Designing a nanobody against a Chitinibacteraceae transcriptional antiterminator

The binder covers a patch of beta strands and adjoining loops on a transcriptional antiterminator from Chitinibacteraceae, possibly a single domain of the full protein. The strands offer hydrophobic side chains, and the loops add charged groups. All structures here are computed, and every change in binding is a prediction rather than a measurement.

Target sequence: MTDYSPISCELHDYLEIACMHRYPLLVERREAPDCLGVALDVFGRHGGEYLRLSTRDGVLDVRLDNLVAITPTEEQARFGRVEYRI

Starting nanobody: DVQLVESGGGLVQAGGSLRVSCAASGRTDNIIAIGWFRQAPGKEREFVAAILWLIRKQYYADSVKGRFTISRDSAKNTVYLQMNSLKPEDTAVYYCAALTAFGGSFVNSPDDYDYWGQGTQVTVSS

Computed backbone of the complex, before any changes:
Amino acid sequence: MTDYSPISCELHDYLEIACMHRYPLLVERREAPDCLGVALDVFGRHGGEYLRLSTRDGVLDVRLDNLVAITPTEEQARFGRVEYRI
Amino acid sequence: DVQLVESGGGLVQAGGSLRVSCAASGRTDNIIAIGWFRQAPGKEREFVAAILWLIRKQYYADSVKGRFTISRDSAKNTVYLQMNSLKPEDTAVYYCAALTAFGGSFVNSPDDYDYWGQGTQVTVSS
């Protein structure tokens, strides 16, 4: 993968499902520590796409090209760990 | 709302092994993660290991990787820290703590943990 590239439609769908259900996610990130938050929104801004998470410390926006994986931390989630590593 | 009790500390020779336990009770349905921290005299509390409660993903400080293993029994509200190849510098009071809200510092900052146990002493002799 080169610089920022849009993720596939299938991978985008998992993020949208997580936001629709307000899943609490473990988010593994490239070159940053893992983080935890409730999925709020997926949106575009200034040349990138972002996943918005609600955390104790407020809103955290994670650029999608920095995602390594997402995992819902809810027992009844519709999917498990999804890798975004390319 | 979460009560944590550590046990299993003691005196052990360098190169030895010890397992400490953290029993959780109360509002355990709120637990996101259990972390182990340690504090030697005159030092700040440092991160050792953490485990996410439901999915059981493990996290370790670099100083203990390969030597310590954190685990959770799925049938119990108990988290274990298996400590192998112990060194004198591992001597500390070991605390377990519960993370019950999502925070920006994730699992390795003691400031994000809401509930703490009383601690158990681990002493590693030369």

Numbering runs sequentially along each chain, without an antibody scheme. The nanobody's CDR2 loop (around positions 52 to 59) meets target L26, D34 and the stretch from T71 to E75. Its CDR3 (around 99 to 114) meets the target's L36 strand and R56 loop. Mutations are always in the binder, and each candidate is compared with its parent, the best design so far.

The first candidate, L54S with K57R, is a poorer predicted binder. In the parent, L54 rests against target T73 and E75, and K57 against target L26. Serine gives up nonpolar surface, which may matter, but no reliable pose emerges to show the new contacts.

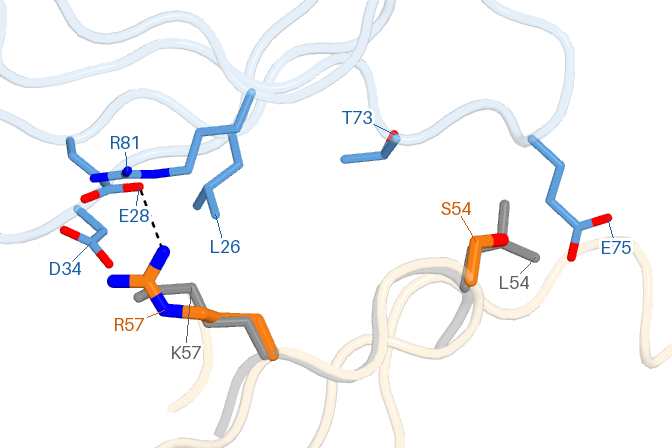
L54S and K57R near target L26, T73 and E75, with old side chains in gray, new ones in orange and target residues in blue. The close-ups each come from a single predicted structure, whose polar contacts are dashed; a bond that most other predictions lack is treated as absent in the text.

L54M, F102A and D114L together give a predicted loss. Alanine removes the ring that lies across target P24, L36, G37 and V38, and leucine cannot keep the salt bridge from D114 to target R56. Either could be costly, though the pose is too uncertain to tell.

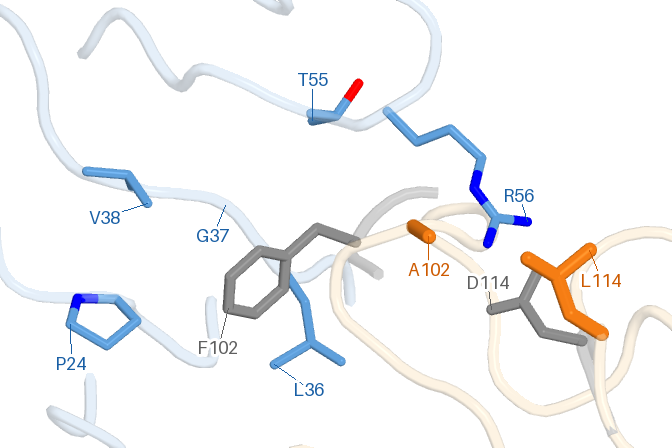
F102A and D114L overlaid on the parent's pose, near target P24, L36, V38 and R56.

With Y59F, F106I and D112F, predicted binding falls. Phenylalanine lacks the hydroxyl with which Y59 can hydrogen-bond to target D34. The candidate also replaces the F106 ring beside target L26 and L36, and the acid at 112, whose backbone bonds to target R56. Its placement is unresolved.

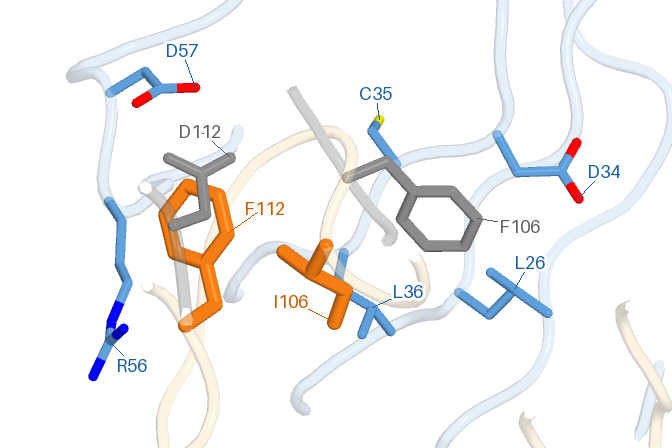
F106I and D112F near target L26, L36 and R56.

Y59P, G103H and D112P make a much poorer predicted binder, with no dependable pose. Proline restricts the backbone and has no amide hydrogen, so it may disturb both loops where they meet target D34 and R56. Histidine adds bulk where G103 only grazes the target.

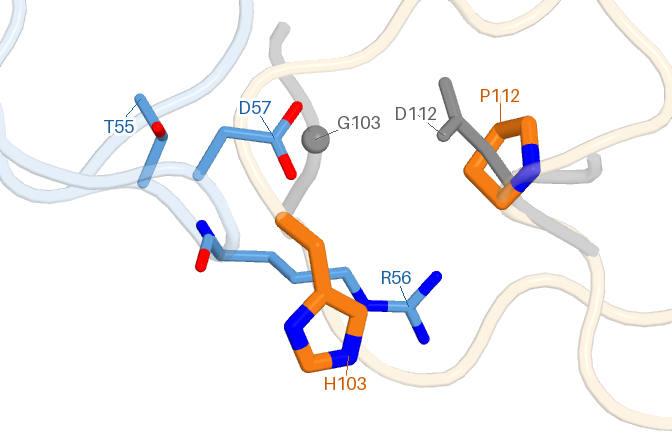
G103H and D112P overlaid on the parent's pose, near target T55, R56 and D57.

F102Y with G104Q leaves predicted binding about unchanged. Tyrosine keeps the phenylalanine's contacts, including its backbone hydrogen bond with target R56. Glutamine retains the backbone bond to target D57 and adds hydrogen bonds to target T55 and the D57 backbone. Extra polar contacts need not pay, perhaps because they replace bonds to water. The parent stays.

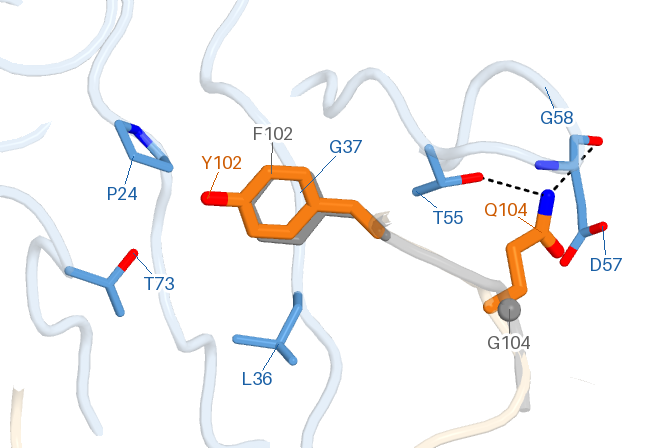
F102Y and G104Q near target P24, L36, T55 and D57.

Y59H and D112G bring a large predicted loss. Histidine is shorter than tyrosine and may not reach target D34, while glycine may loosen the backbone that meets target R56. Without a trustworthy structure, both ideas remain conjecture.

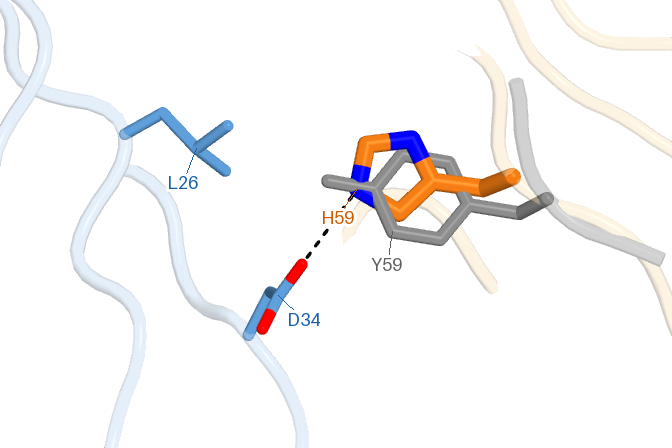
Y59H near target L26 and D34.

The pair L54S and F106A is a poorer predicted binder. Both shrink hydrophobic side chains, one facing target T73 and E75, the other target L26 and D34 through L36. Less buried surface is a plausible cause, but the model cannot settle on a pose.

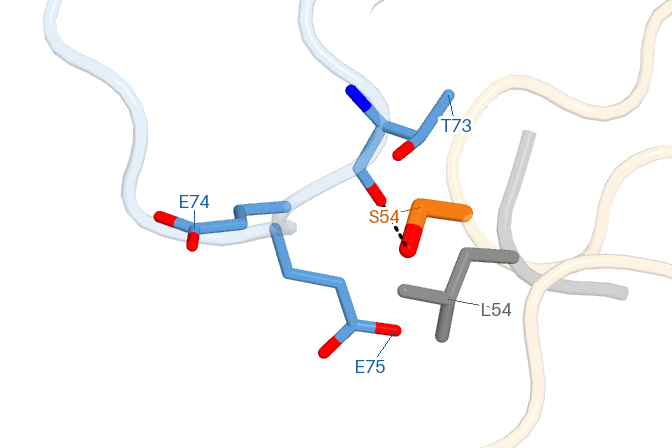
L54S near target T73, E74 and E75.

Combining Y59F, S105G and D111Y yields a predicted loss, and the docking is uncertain. S105 and D111 have only glancing contact with target D57 and R56, respectively. The hydrogen bond to target D34 is the clearest casualty, though the other mutations could alter the shape of CDR3.

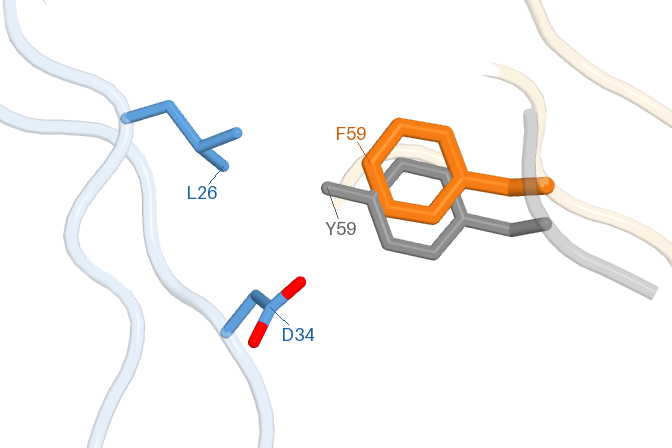
Y59F near target L26 and D34.

Y59S, A101G and G103R produce a far poorer predicted binder. Serine removes the ring beside target D34, glycine removes the methyl against target R56, and arginine puts a positive charge near that same arginine. No credible pose separates these effects.

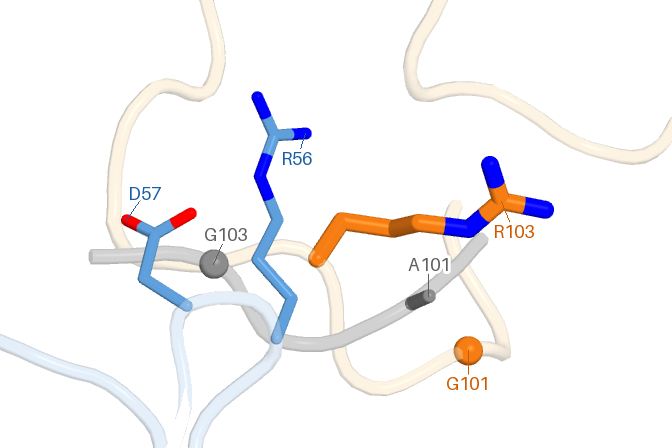
A101G and G103R near target R56 and D57.

For A101Y, G103Y and F106H, the result is a predicted loss. Large rings replace small residues near target R56, and a more polar ring replaces the phenylalanine beside target L26 and L36. Crowding is possible, but the new contacts cannot be modelled with confidence.

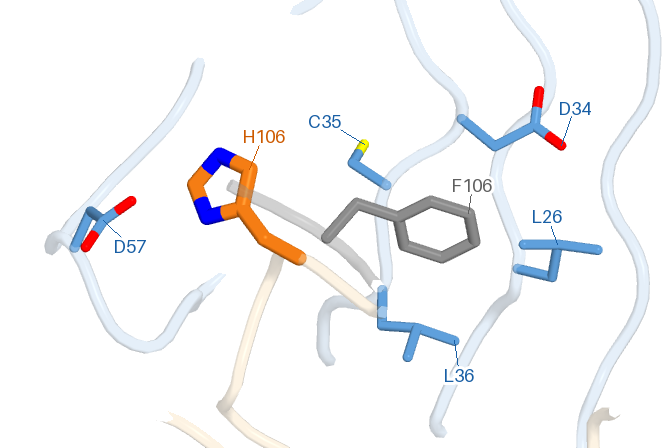
F106H near target L26, D34, C35 and L36.

G103V with F106V is a much better predicted binder. V103 forms a backbone-to-backbone hydrogen bond with target L36, which glycine only brushed, and V106 forms one with target D34. G104 loses its backbone bond to target D57. Valine favors an extended backbone, so the pair may help CDR3 lie along the target's strand. Neither mutation can take the credit alone, and both pass into the new parent.

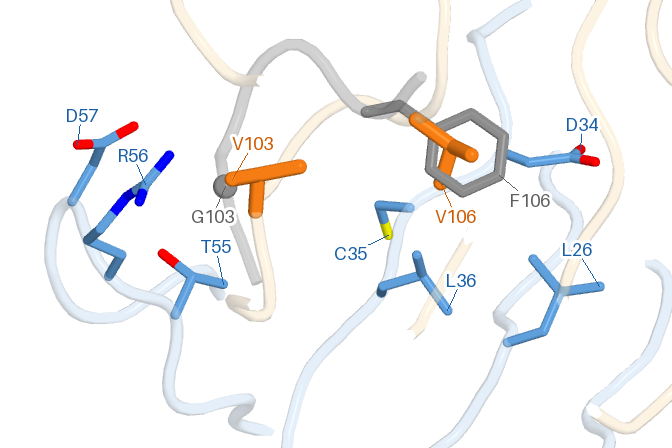
G103V and F106V near target D34, C35 and L36.

I55L, Y59W and L99T cause a large predicted loss and leave the pose undetermined. Leucine moves the branch of a side chain fitted against target L26 and T71, and tryptophan changes the ring and donor offered to target D34. L99 has little contact to lose.

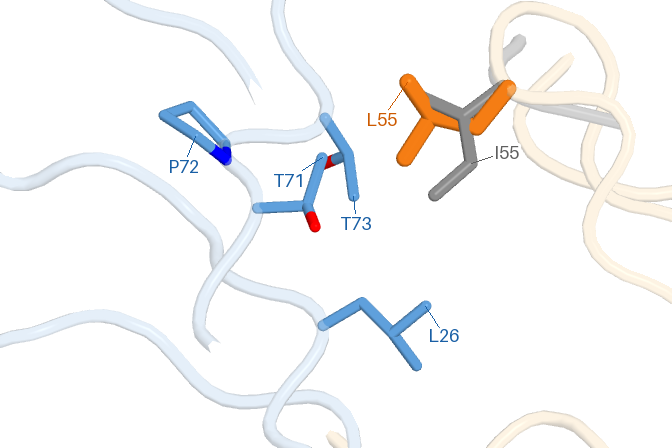
I55L near target L26, T71 and T73.

I32L, A101E and G104E give a predicted gain. E104 reaches target T55 and L60, which glycine hardly met, and its backbone hydrogen-bonds to target R29. E101 lies against target R56 as alanine did, without a salt bridge, and position 32 in CDR1 remains at the fringe of target L36. F102 gains contact with target T55, and S105 with target P33. A closer CDR3 fit may explain the gain, and all three mutations join the parent.

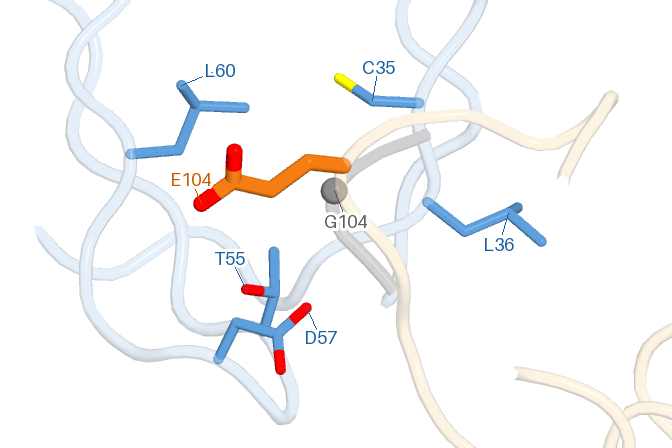
G104E near target T55, D57 and L60.

L54I, E104I and V106N make a far poorer predicted binder. I54 loses touch with target E74. I104 gives up the bond to target R29 and trades contact with target L60 for D57. N106 meets only target P33, losing valine's backbone bond to D34 and its contact with D34 through L36. E101 now forms a salt bridge with target R56, but this apparently cannot offset the weakened strand pairing and other losses.

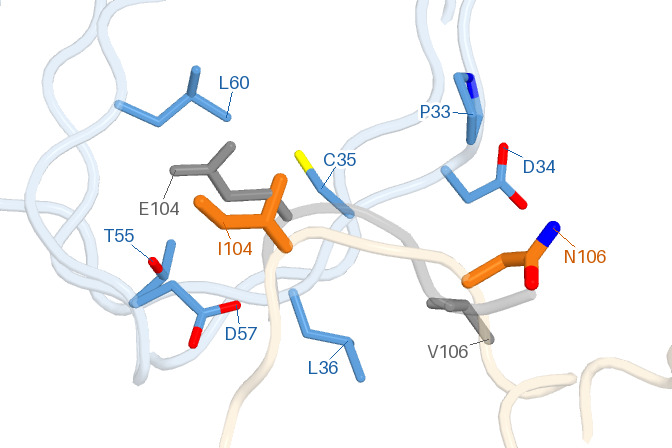
E104I and V106N near target P33, D34, L36, T55 and L60.

A large predicted loss follows L52A, I55F and D114T. Both L52 and I55 cover target L26, so shrinking one and enlarging the other may spoil the fit. Threonine also removes the charge paired with target R56. The candidate has no convincing pose to test either idea.

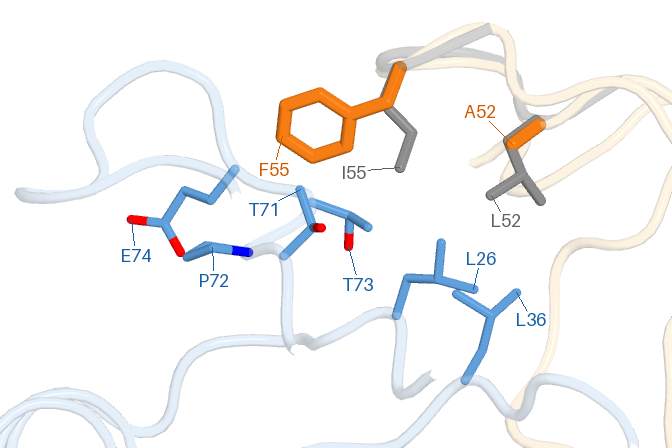
L52A and I55F overlaid on the parent's pose, near target L26 and T71.

With L54G, F102V and E104Q, predicted binding drops sharply. Glycine all but leaves target T73 and E75. V102 keeps the backbone bond to target R56 but no longer reaches target P24 or V38. Q104 keeps the bond to target R29 while shifting from target L60 to D57. Binder K57 loses a salt bridge to target E28, and binder R72 gains one to target E75. Lost hydrophobic coverage is a likely contributor.

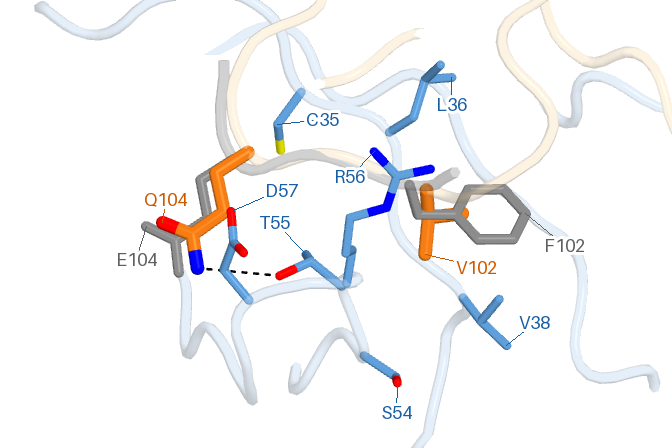
F102V and E104Q near target L36, V38, T55 and D57.

I55N, F102W and D112Y amount to a much poorer predicted binder. Asparagine puts a polar group beside target L26, and tryptophan may be too large for the site by target P24 and V38. Tyrosine removes a like-charge pairing between D112 and target D57, but any benefit is hidden in a candidate with no secure pose.

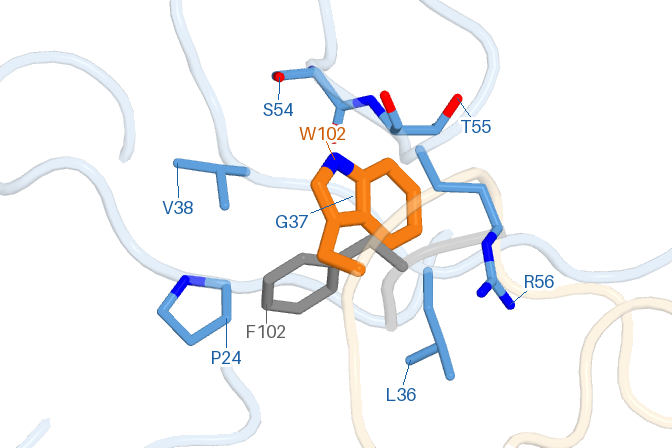
F102W overlaid on the parent's pose, near target P24, L36 and V38.

The best design overall carries I32L, A101E, G103V, G104E and F106V. It is a far better predicted binder than the start, and its interface is modelled with confidence.

Final sequence: DVQLVESGGGLVQAGGSLRVSCAASGRTDNILAIGWFRQAPGKEREFVAAILWLIRKQYYADSVKGRFTISRDSAKNTVYLQMNSLKPEDTAVYYCAALTEFVESVVNSPDDYDYWGQGTQVTVSS

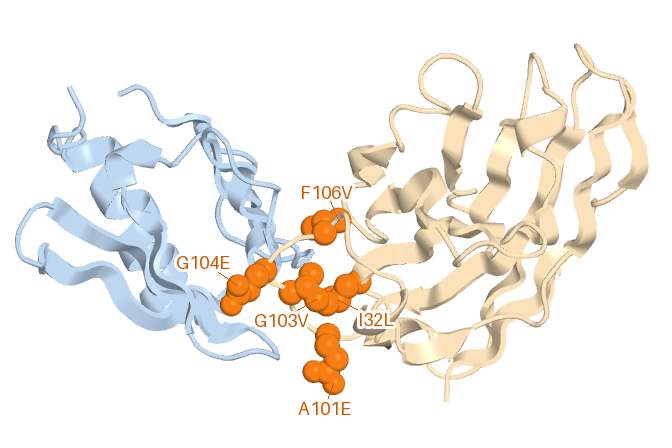
The final complex, with the target in pale blue, the binder in pale orange and side chains that differ from the start as orange spheres.

The predictions favor a CDR3 that pairs its backbone with target D34 and L36, with valines at 103 and 106. They favor a single aromatic ring at 102, phenylalanine or possibly tyrosine, spanning target P24 to V38. Glutamate suits 104, beside target T55 and L60, while E101, the D112 backbone and the D114 salt bridge engage target R56. In CDR2, they favor aliphatic L52 and I55 over target L26, leucine at 54 against target T73 to E75, K57 paired with target E28 and D34, and Y59 bonded to target D34.

Since mutations always come in groups, these preferences are inferences. The predictions argue against replacing Y59, shrinking 54 or 102, putting proline or glycine at 112, and giving up backbone pairing or hydrophobic coverage for a new salt bridge.